# Designing a minibinder for an AsnC family transcriptional regulator

The binder covers a helical patch and the neighboring β-strand of an AsnC family transcriptional regulator from Pseudomonadota. This surface mixes nonpolar side chains, charged groups and exposed backbone. All structures and binding effects here are computed, and none has been measured.

Target: MILDGFDLAILRYLQKNSRHSAELIGADIGLSATAVQRRIRKLRDEGVIRAEVAIVSPQAVGYPLTVMVEVAFKKGLGDVIDSFKQDMQALTEVQQCFYLAGDFDFMLIVQTTDMAAYERFTRAVLFVNENVLKFRTTVVMDIVKQSYCLPI

Starting binder, 68 residues: SLKRLDKLWEVKRKMPKEPPVLSMEYDGGFLWILMDMTEEQADELRANGFEVNKKGDLYEVFVDLRED

Here is the predicted structure of the unmutated complex.
């Protein structure tokens, strides 16, 4: 899909507040509400708008502990990598999982209630996995910025 | 085995002001845990059989998971 200037302007509005009305956006960028709505539908259908969700405060819902985890596997095990990707997709504690180029294979962002919960996570997910060569846990002291807004 | 790690968490959990864990590194059956603890808390862990080394203003606990 090729995006034009109207598409990018619509995305700028929706990135900041997905509840912006098509009428308000259209009035600002020079399109009818119907034209904006049609463009938004196409952006969703084409997967340009990937998701629309509420972003919840972890502290407010009792999940204040944020941990960064780097994981390296014993080499030569491609099916182990794919299996781990599937495991990470299924675990609700794992908020983000990145497959890396470098010394570690994966970086995870894990969100839990406390350190005891995180310790249970490491036991159930990392220590049990005989193919894990090493991992490093770093407690996040402060989330200074966590944005999904692209500089378009 | 994870028995010594279980003991570490048991001792830590019973401390009046439980020292926070800042990082952990696992490699090849060895575990290094960095904590913001007092010298008194480090001594309590040493009395329970743990190797604890000062790293700047922090303390590192070593656990050999290859042992029972």
């Amino acid at each position: 899909m090729i995006l034009d200037g109207f598409d990018l302007a619509i995305l700028r509005y929706l990135q900041k507040n997905s509840r912006h009305s098509a009428e308000l956006i259209g009035a600002d960028i020079g399109l009818s509400a119907t034209a904006v709505q049609r463009r938004i539908r196409k952006l969703r259908d084409e997967g340009v708008i990937r998701a629309e969700v509420a972003i919840v405060s972890p502290q407010a819902v009792g999940y204040p502990l944020t941990v960064m985890v780097e994981v390296a596997f014993k080499k030569g095990l491609g099916d182990v990598i794919d299996s781990f990707k599937q495991d990470m997709q299924a675990l609700t504690e794992v908020q983000q999982c990145f497959y890396l180029a470098g010394d570690f294979d994966f970086m995870l962002i894990v969100q839990t209630t406390d350190m005891a919960a995180y310790e249970r996570f490491t036991r159930a997910v990392l220590f049990v996995n005989e193919n894990v060569l090493k991992f490093r846990t770093t407690v996040v002291m402060d989330i200074v910025k966590q944005s999904y807004c692209l500089p378009i | 085995s994870l028995k010594r790690l279980d003991k570490l968490w048991e001792v830590k959990r019973k401390m009046p002001k439980e020292p926070p864990v800042l990082s952990m590194e696992y490699d090849g059956g060895f575990l290094w845990i960095l904590m913001d603890m007092t010298e008194e808390q480090a001594d309590e862990l040493r009395a329970n059989g743990f190797e604890v080394n000062k790293k700047g203003d922090l303390y590192e606990v070593f656990v050999d998971l290859r042992e029972d």

The binder's first strand pairs with target residues L133 to V139. Its first helix faces the target's E119 and R123, and several of its side chains gather around the target's F127.

Each variant is built on the best design so far and compared with it, and edits carry forward only if it ranks better. Edited positions are always the binder's.

## 1. R13H + S23T + D27E

In the binder's helix, R13 has no stable target contact. On its strand, S23 grazes target T137 and T138, and D27 rests against K134. The variant ranks better, and all three edits carry forward.

H13 touches target A116 and hydrogen-bonds to E119, while T23 and E27 keep their predecessors' contacts. E119 also gains a salt bridge from binder K12 and loses a hydrogen bond from W9; binder E18 replaces D6 as its like-charged neighbor. Better pairing around E119 may explain the gain, though no edit is isolated.

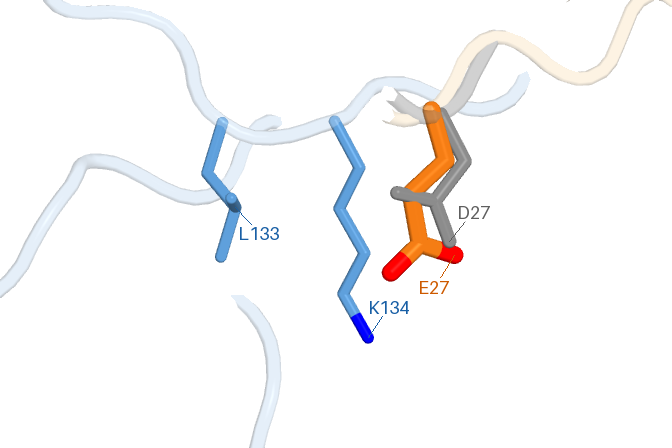
D27E beside target L133 and K134, with the old side chain gray, the new one orange and target residues blue. These views use one predicted model apiece and draw its polar contacts as dashes; the text goes by what most predictions agree on, which may be fewer bonds.

## 2. E27K + L31A + L65Y

E27 meets target K134, while L31 on the second strand and L65 in a loop both touch F127. Predicted binding is reduced.

K27 and Y65 retain those contacts, but A31 falls short of F127, and binder K12 and H13 lose their bonds to E119. Thinner nonpolar cover and a lysine facing a lysine are plausible costs.

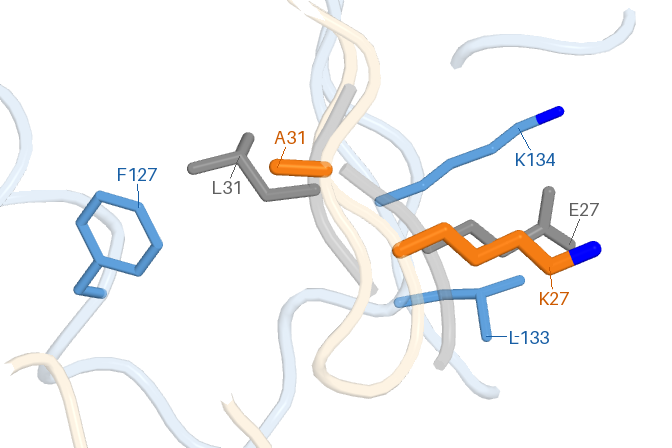
E27K and L31A near target F127, L133 and K134.

## 3. M24E + E25W + Y26D

M24 and Y26 make backbone hydrogen bonds to target T137 and F135, Y26 also touches F127, and E25 forms a salt bridge with R136. The calculation strongly disfavors the variant.

No reliable binding arrangement emerges. Putting acids into a largely nonpolar patch while removing R136's partner probably undermines the strand.

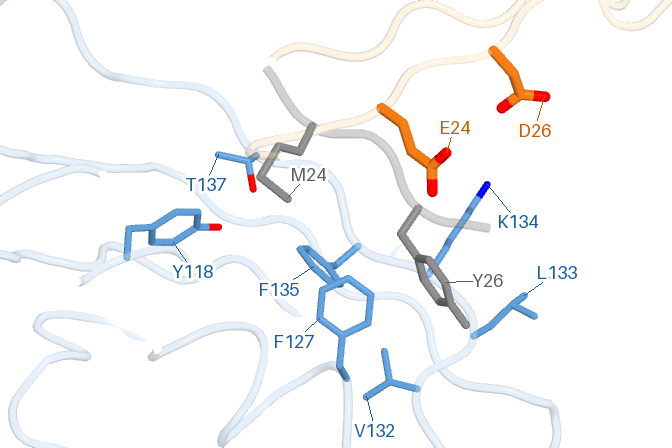
M24E and Y26D with target Y118, F127, F135 and T137.

## 4. H13A + L22A + Y26K

H13 engages target A116 and E119, L22 pairs with the V139 backbone, and Y26 lies against F127 and F135. This variant ranks worse.

A22 and K26 preserve the backbone bonds, but A13 loses its contacts and binder K12's salt bridge disappears. Lysine still reaches both phenylalanines, though its charge probably suits them poorly.

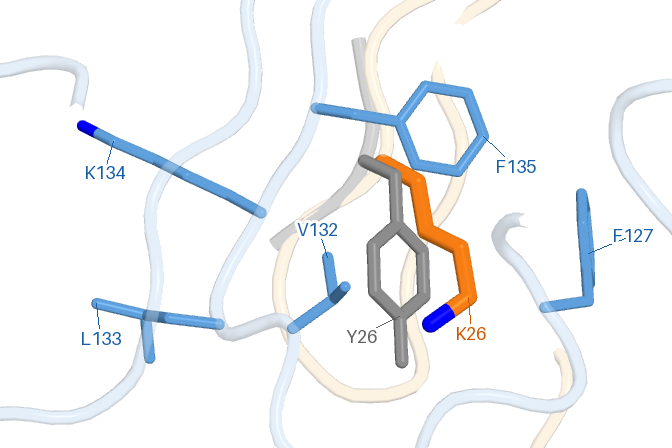
Y26K beside target F127 and F135.

## 5. L2K + L22I + L31F

L2 touches target R123 and F127, L22 bonds to the V139 backbone, and L31 meets F127. Predicted binding is sharply reduced.

K2 keeps F127 but leaves R123, perhaps through charge repulsion. I22 stays paired, and F31 reaches F135 as well as F127, so broader contact alone does not ensure a better design.

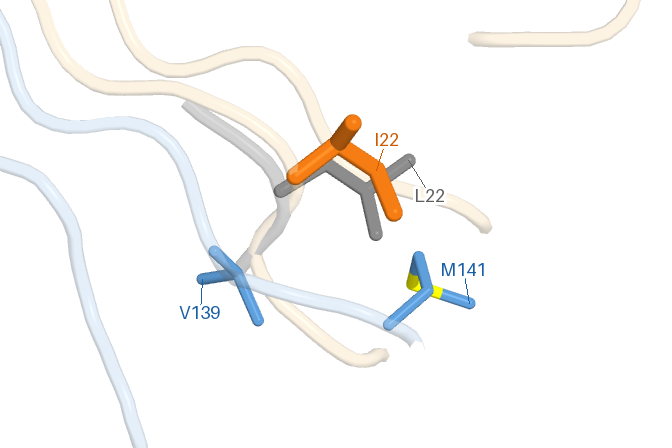
L22I near target V139 and M141.

## 6. D6S + H13T + E27N

D6 forms a salt bridge with target R123, H13 engages A116 and E119, and E27 adjoins K134. The result ranks far worse.

S6 offers R123 only a hydrogen bond, T13 has no lasting contact, and N27 meets K134 without a charge. Binder K12's salt bridge also goes, suggesting a general loss of electrostatic fit.

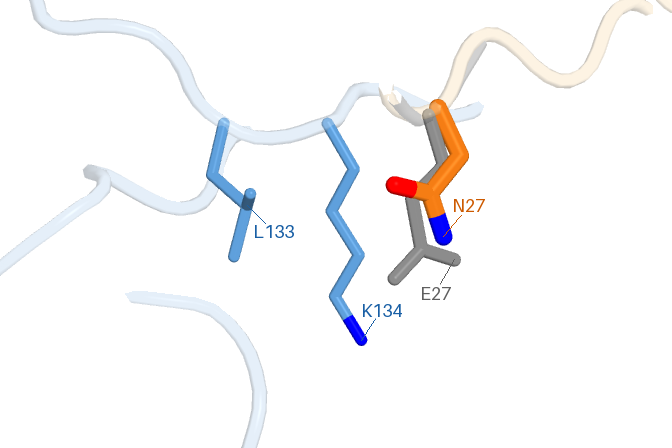
E27N beside target L133 and K134.

## 7. T23I + Y26L + E27D

T23 lightly brushes target T137 and T138, Y26 sits against F127 and F135, and E27 meets K134. The combination is heavily disfavored by the calculation.

The binder cannot be placed with confidence. Leucine may be a poor substitute for a flat ring at 26, but no contacts are available to test that idea.

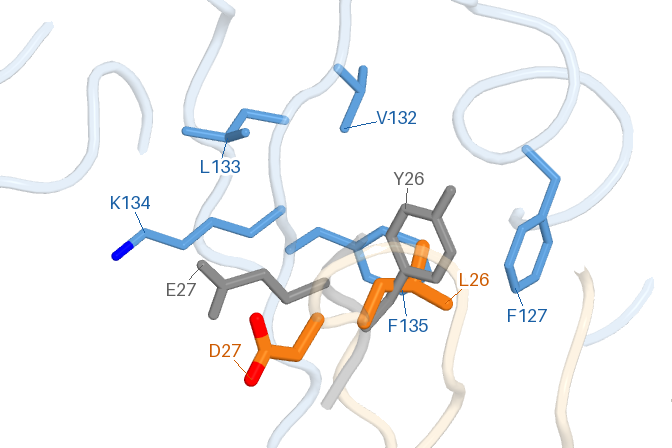
Y26L and E27D, overlaid on the earlier design's pose, near target F127, K134 and F135.

## 8. D6Y + L22N + E25Q

D6 and E25 form salt bridges with target R123 and R136, and L22 pairs with V139. Predicted binding is greatly reduced.

The model finds no dependable pose. Depriving both arginines of their acidic partners is a likely cause, although asparagine, which tends to disfavor strands, may contribute.

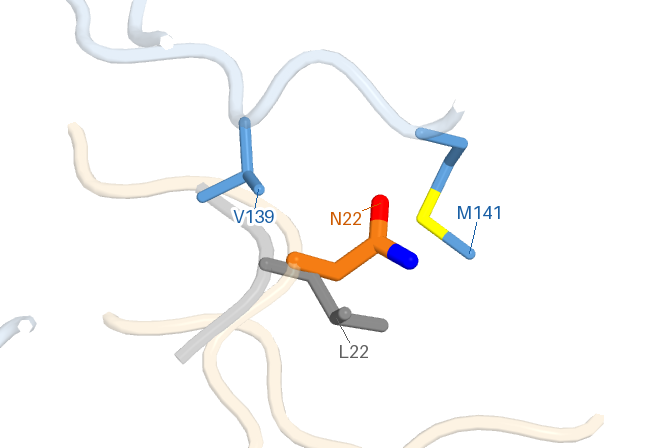
L22N near target V139 and M141.

## 9. L22Q + M24I + Y26H

These strand residues bond to the backbone of target V139, T137 and F135, respectively; M24 also nestles against T137, and Y26 against F127 and F135. Predicted binding is essentially unchanged, so the edits are not kept.

All those contacts survive. Backbone bonds need no particular side chain, and keeping 24 nonpolar and 26 aromatic probably preserves the fit.

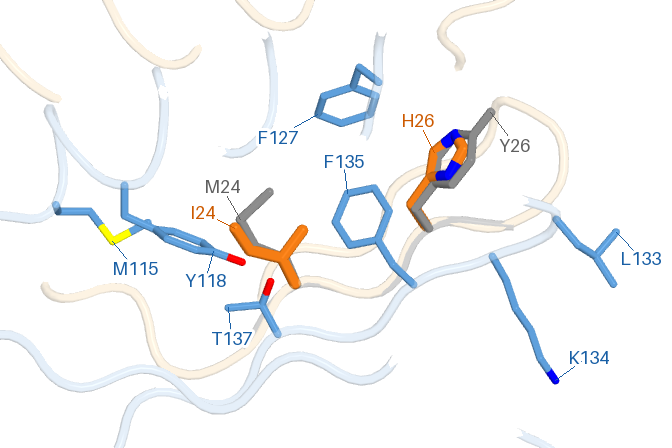
Y26H and M24I with target Y118, F127, F135 and T137.

## 10. V21E + L22F + E25K

V21, in a loop, touches target M115, L22 pairs with V139, and E25 bridges to R136. The variant ranks much worse.

The binder shifts, and its K12 and H13 lose hold of E119. E21 and F22 keep their contacts, but K25 only skims F135 and R136. Turning a salt bridge into repulsion is a likely penalty.

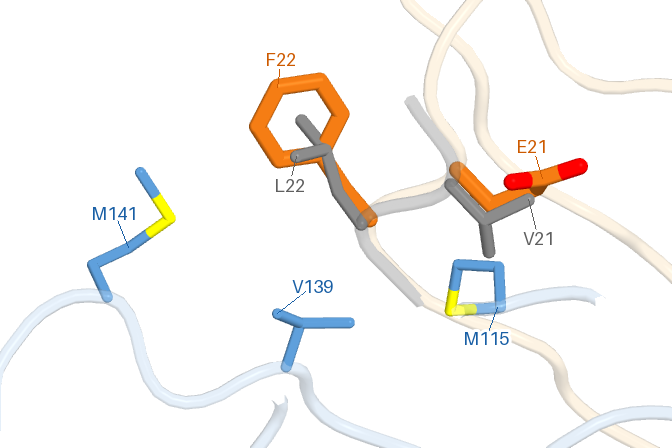
L22F and V21E near target M115, V139 and M141.

## 11. L2M + Y26W + E27D

L2 lies against target R123 and F127, Y26 against F127 and F135, and E27 against K134. The calculation disfavors this set.

M2 and D27 hold the same contacts, while W26 spreads onto V132, L133 and K134. The contacts do not explain the decline.

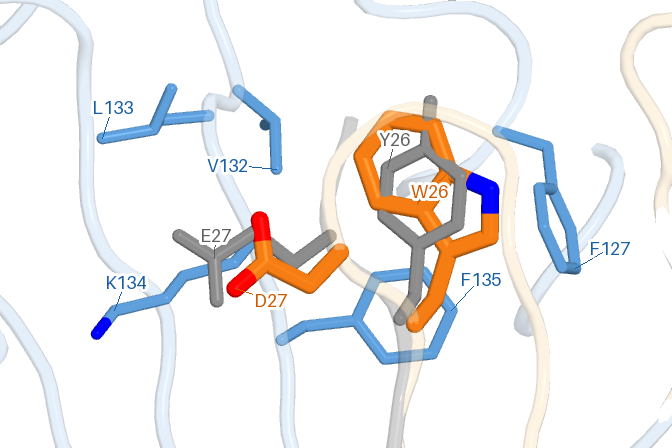
Y26W and E27D along target F127 and V132 to F135.

## 12. L5I + L31P + L65F

All three leucines touch target F127. Replacing them greatly reduces predicted binding.

Each new residue still reaches F127, so the trouble may lie within the binder. Proline removes a backbone hydrogen-bond donor from the second strand, and isoleucine suits a helix less well than leucine.

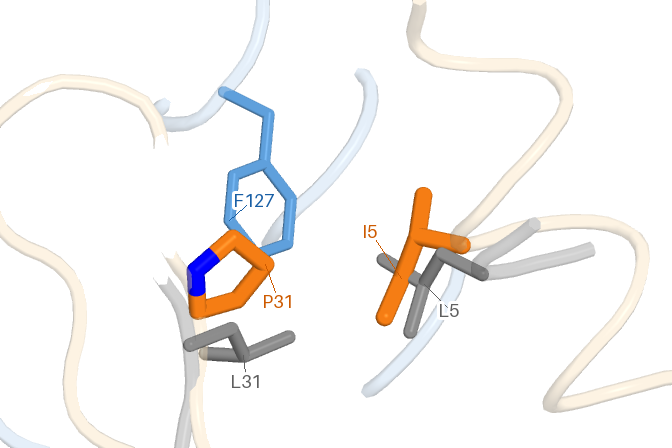
L5I and L31P around target F127.

## 13. L2N + W9Y + K14A

In the first helix, L2 meets target R123 and F127, W9 lies against E119, and K14 has no consistent contact. This design ranks far worse.

Its placement on the target is uncertain. A polar residue at 2 and a smaller ring at 9 could loosen the helix's grip.

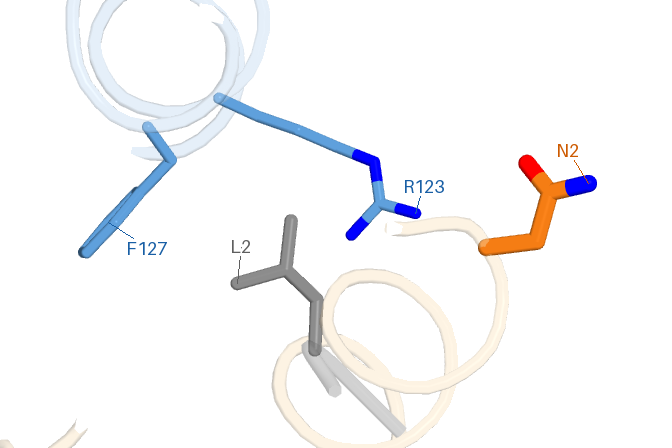
L2N, overlaid on the earlier design's pose, near target R123 and F127.

## 14. W9H + V21F + E27D

W9 touches target E119, V21 touches M115, and E27 touches K134. Predicted binding is reduced.

H9 adds a hydrogen bond to E119, F21 extends to Y118, T137 and V139, and D27 stays by K134. However, binder H13 loses A116 and E119, which may outweigh those additions.

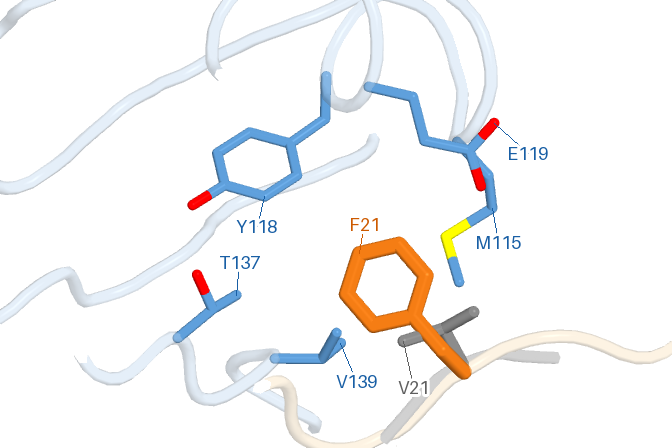
V21F among target M115, Y118, T137 and V139.

## 15. L5M + W9Y + M24V

L5 contacts target F127, W9 contacts E119, and M24 both touches and pairs with T137. The calculation strongly disfavors these edits.

The replacements keep those contacts and M5 adds R123, yet binder K12 and H13 lose their bonds to E119. The helix may be seated less well.

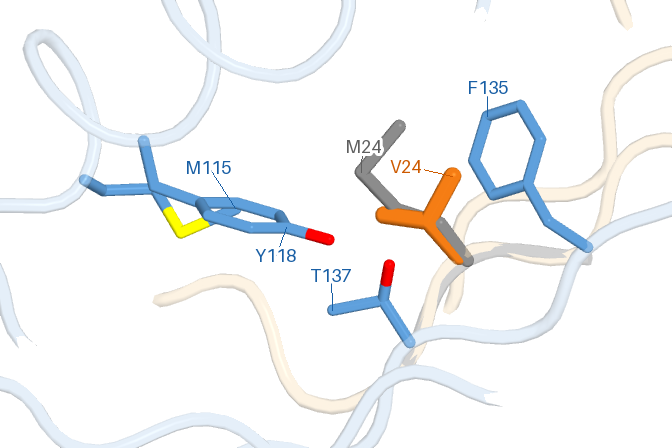
M24V with target M115, Y118, F135 and T137.

## 16. V21M + M24W + L31V

V21, M24 and L31 rest against target M115, T137 and F127, respectively. The variant ranks much worse.

M21 stays on M115 and W24 expands onto Y118, T122 and F127, but V31 loses F127 and binder K12's salt bridge breaks. Tryptophan may crowd the interface while valine leaves a gap.

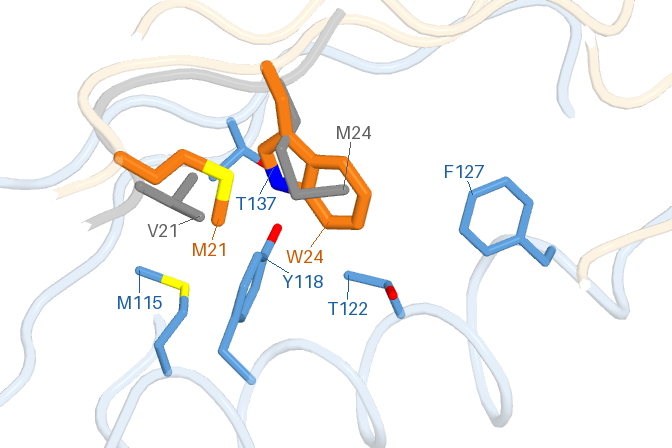
M24W and V21M near target M115, Y118, T122, F127 and T137.

## 17. L2H + Y26R + E27K

L2 adjoins target R123 and F127, Y26 adjoins F127 and F135, and E27 adjoins K134. Predicted binding falls steeply.

H2 loses R123, and binder K12 and H13 disengage from E119. R26 and K27 keep their contacts but put positive charge beside the phenylalanines and K134, probably a poor match for both.

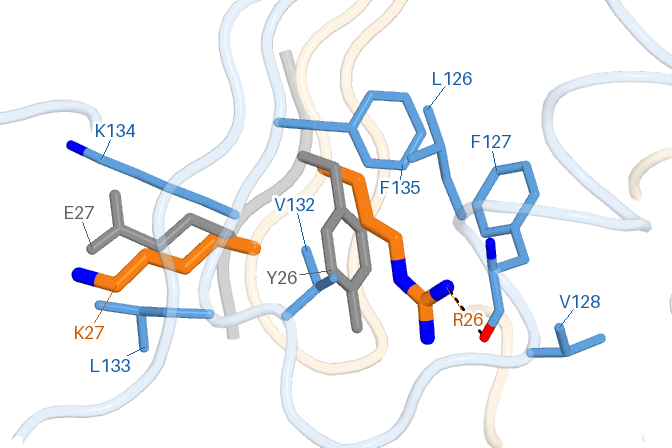
Y26R and E27K near target F127, K134 and F135.

## 18. K14A + K17P + L31M

Neither K14 in the helix nor K17 in the following loop has a stable target contact, while L31 touches F127. Predicted binding is improved, and the edits are kept.

A14 and P17 likewise make no lasting contact, and M31 retains F127. Binder M24 now reaches M115 and Y118, and T23 settles against T138. Flexible methionine may fit better, or proline may stiffen the loop; their effects cannot be separated.

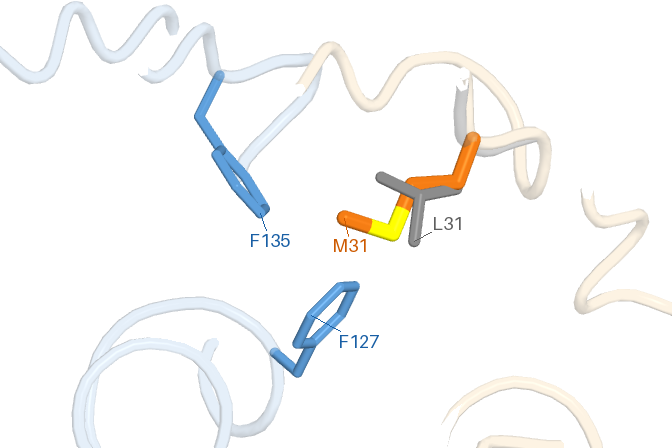
L31M beside target F127 and F135.

## The resulting design and what the target wants

The best design overall carries R13H + K14A + K17P + S23T + D27E + L31M. It ranks better than the start, and its interface is predicted with confidence.

Final binder: SLKRLDKLWEVKHAMPPEPPVLTMEYEGGFMWILMDMTEEQADELRANGFEVNKKGDLYEVFVDLRED

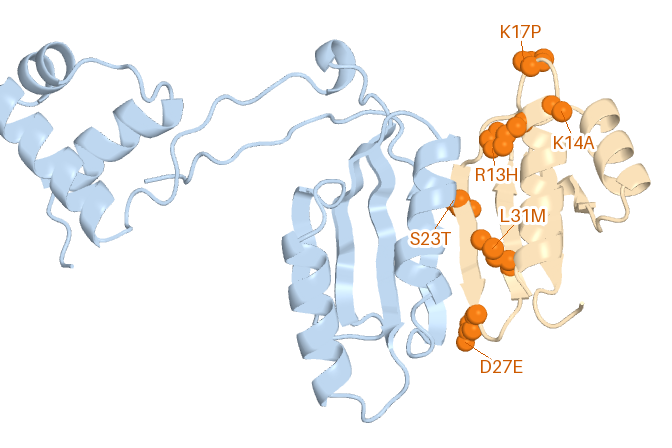
The final complex, with the target pale blue, the binder pale orange and side chains that differ from the start as orange spheres.

Because edits come in groups, preferences at single positions remain inferences. The predictions favor a binder strand whose residues 22, 24 and 26 pair with the backbone of target V139, T137 and F135. Position 24 suits methionine or isoleucine, and 26 a modest aromatic ring, tyrosine or histidine. Target F127 is best surrounded by leucines at binder positions 2, 5 and 65, with methionine or leucine at 31.

The calculation also favors complementary polar partners: binder D6 for target R123, E25 for R136, E27 near K134, and K12 and H13 for E119, with W9 alongside. It argues against removing or reversing those acidic charges, putting charged residues at 24 or 26, polar ones at 2, or short side chains or proline at 31, and adding bulk merely to touch more of the target.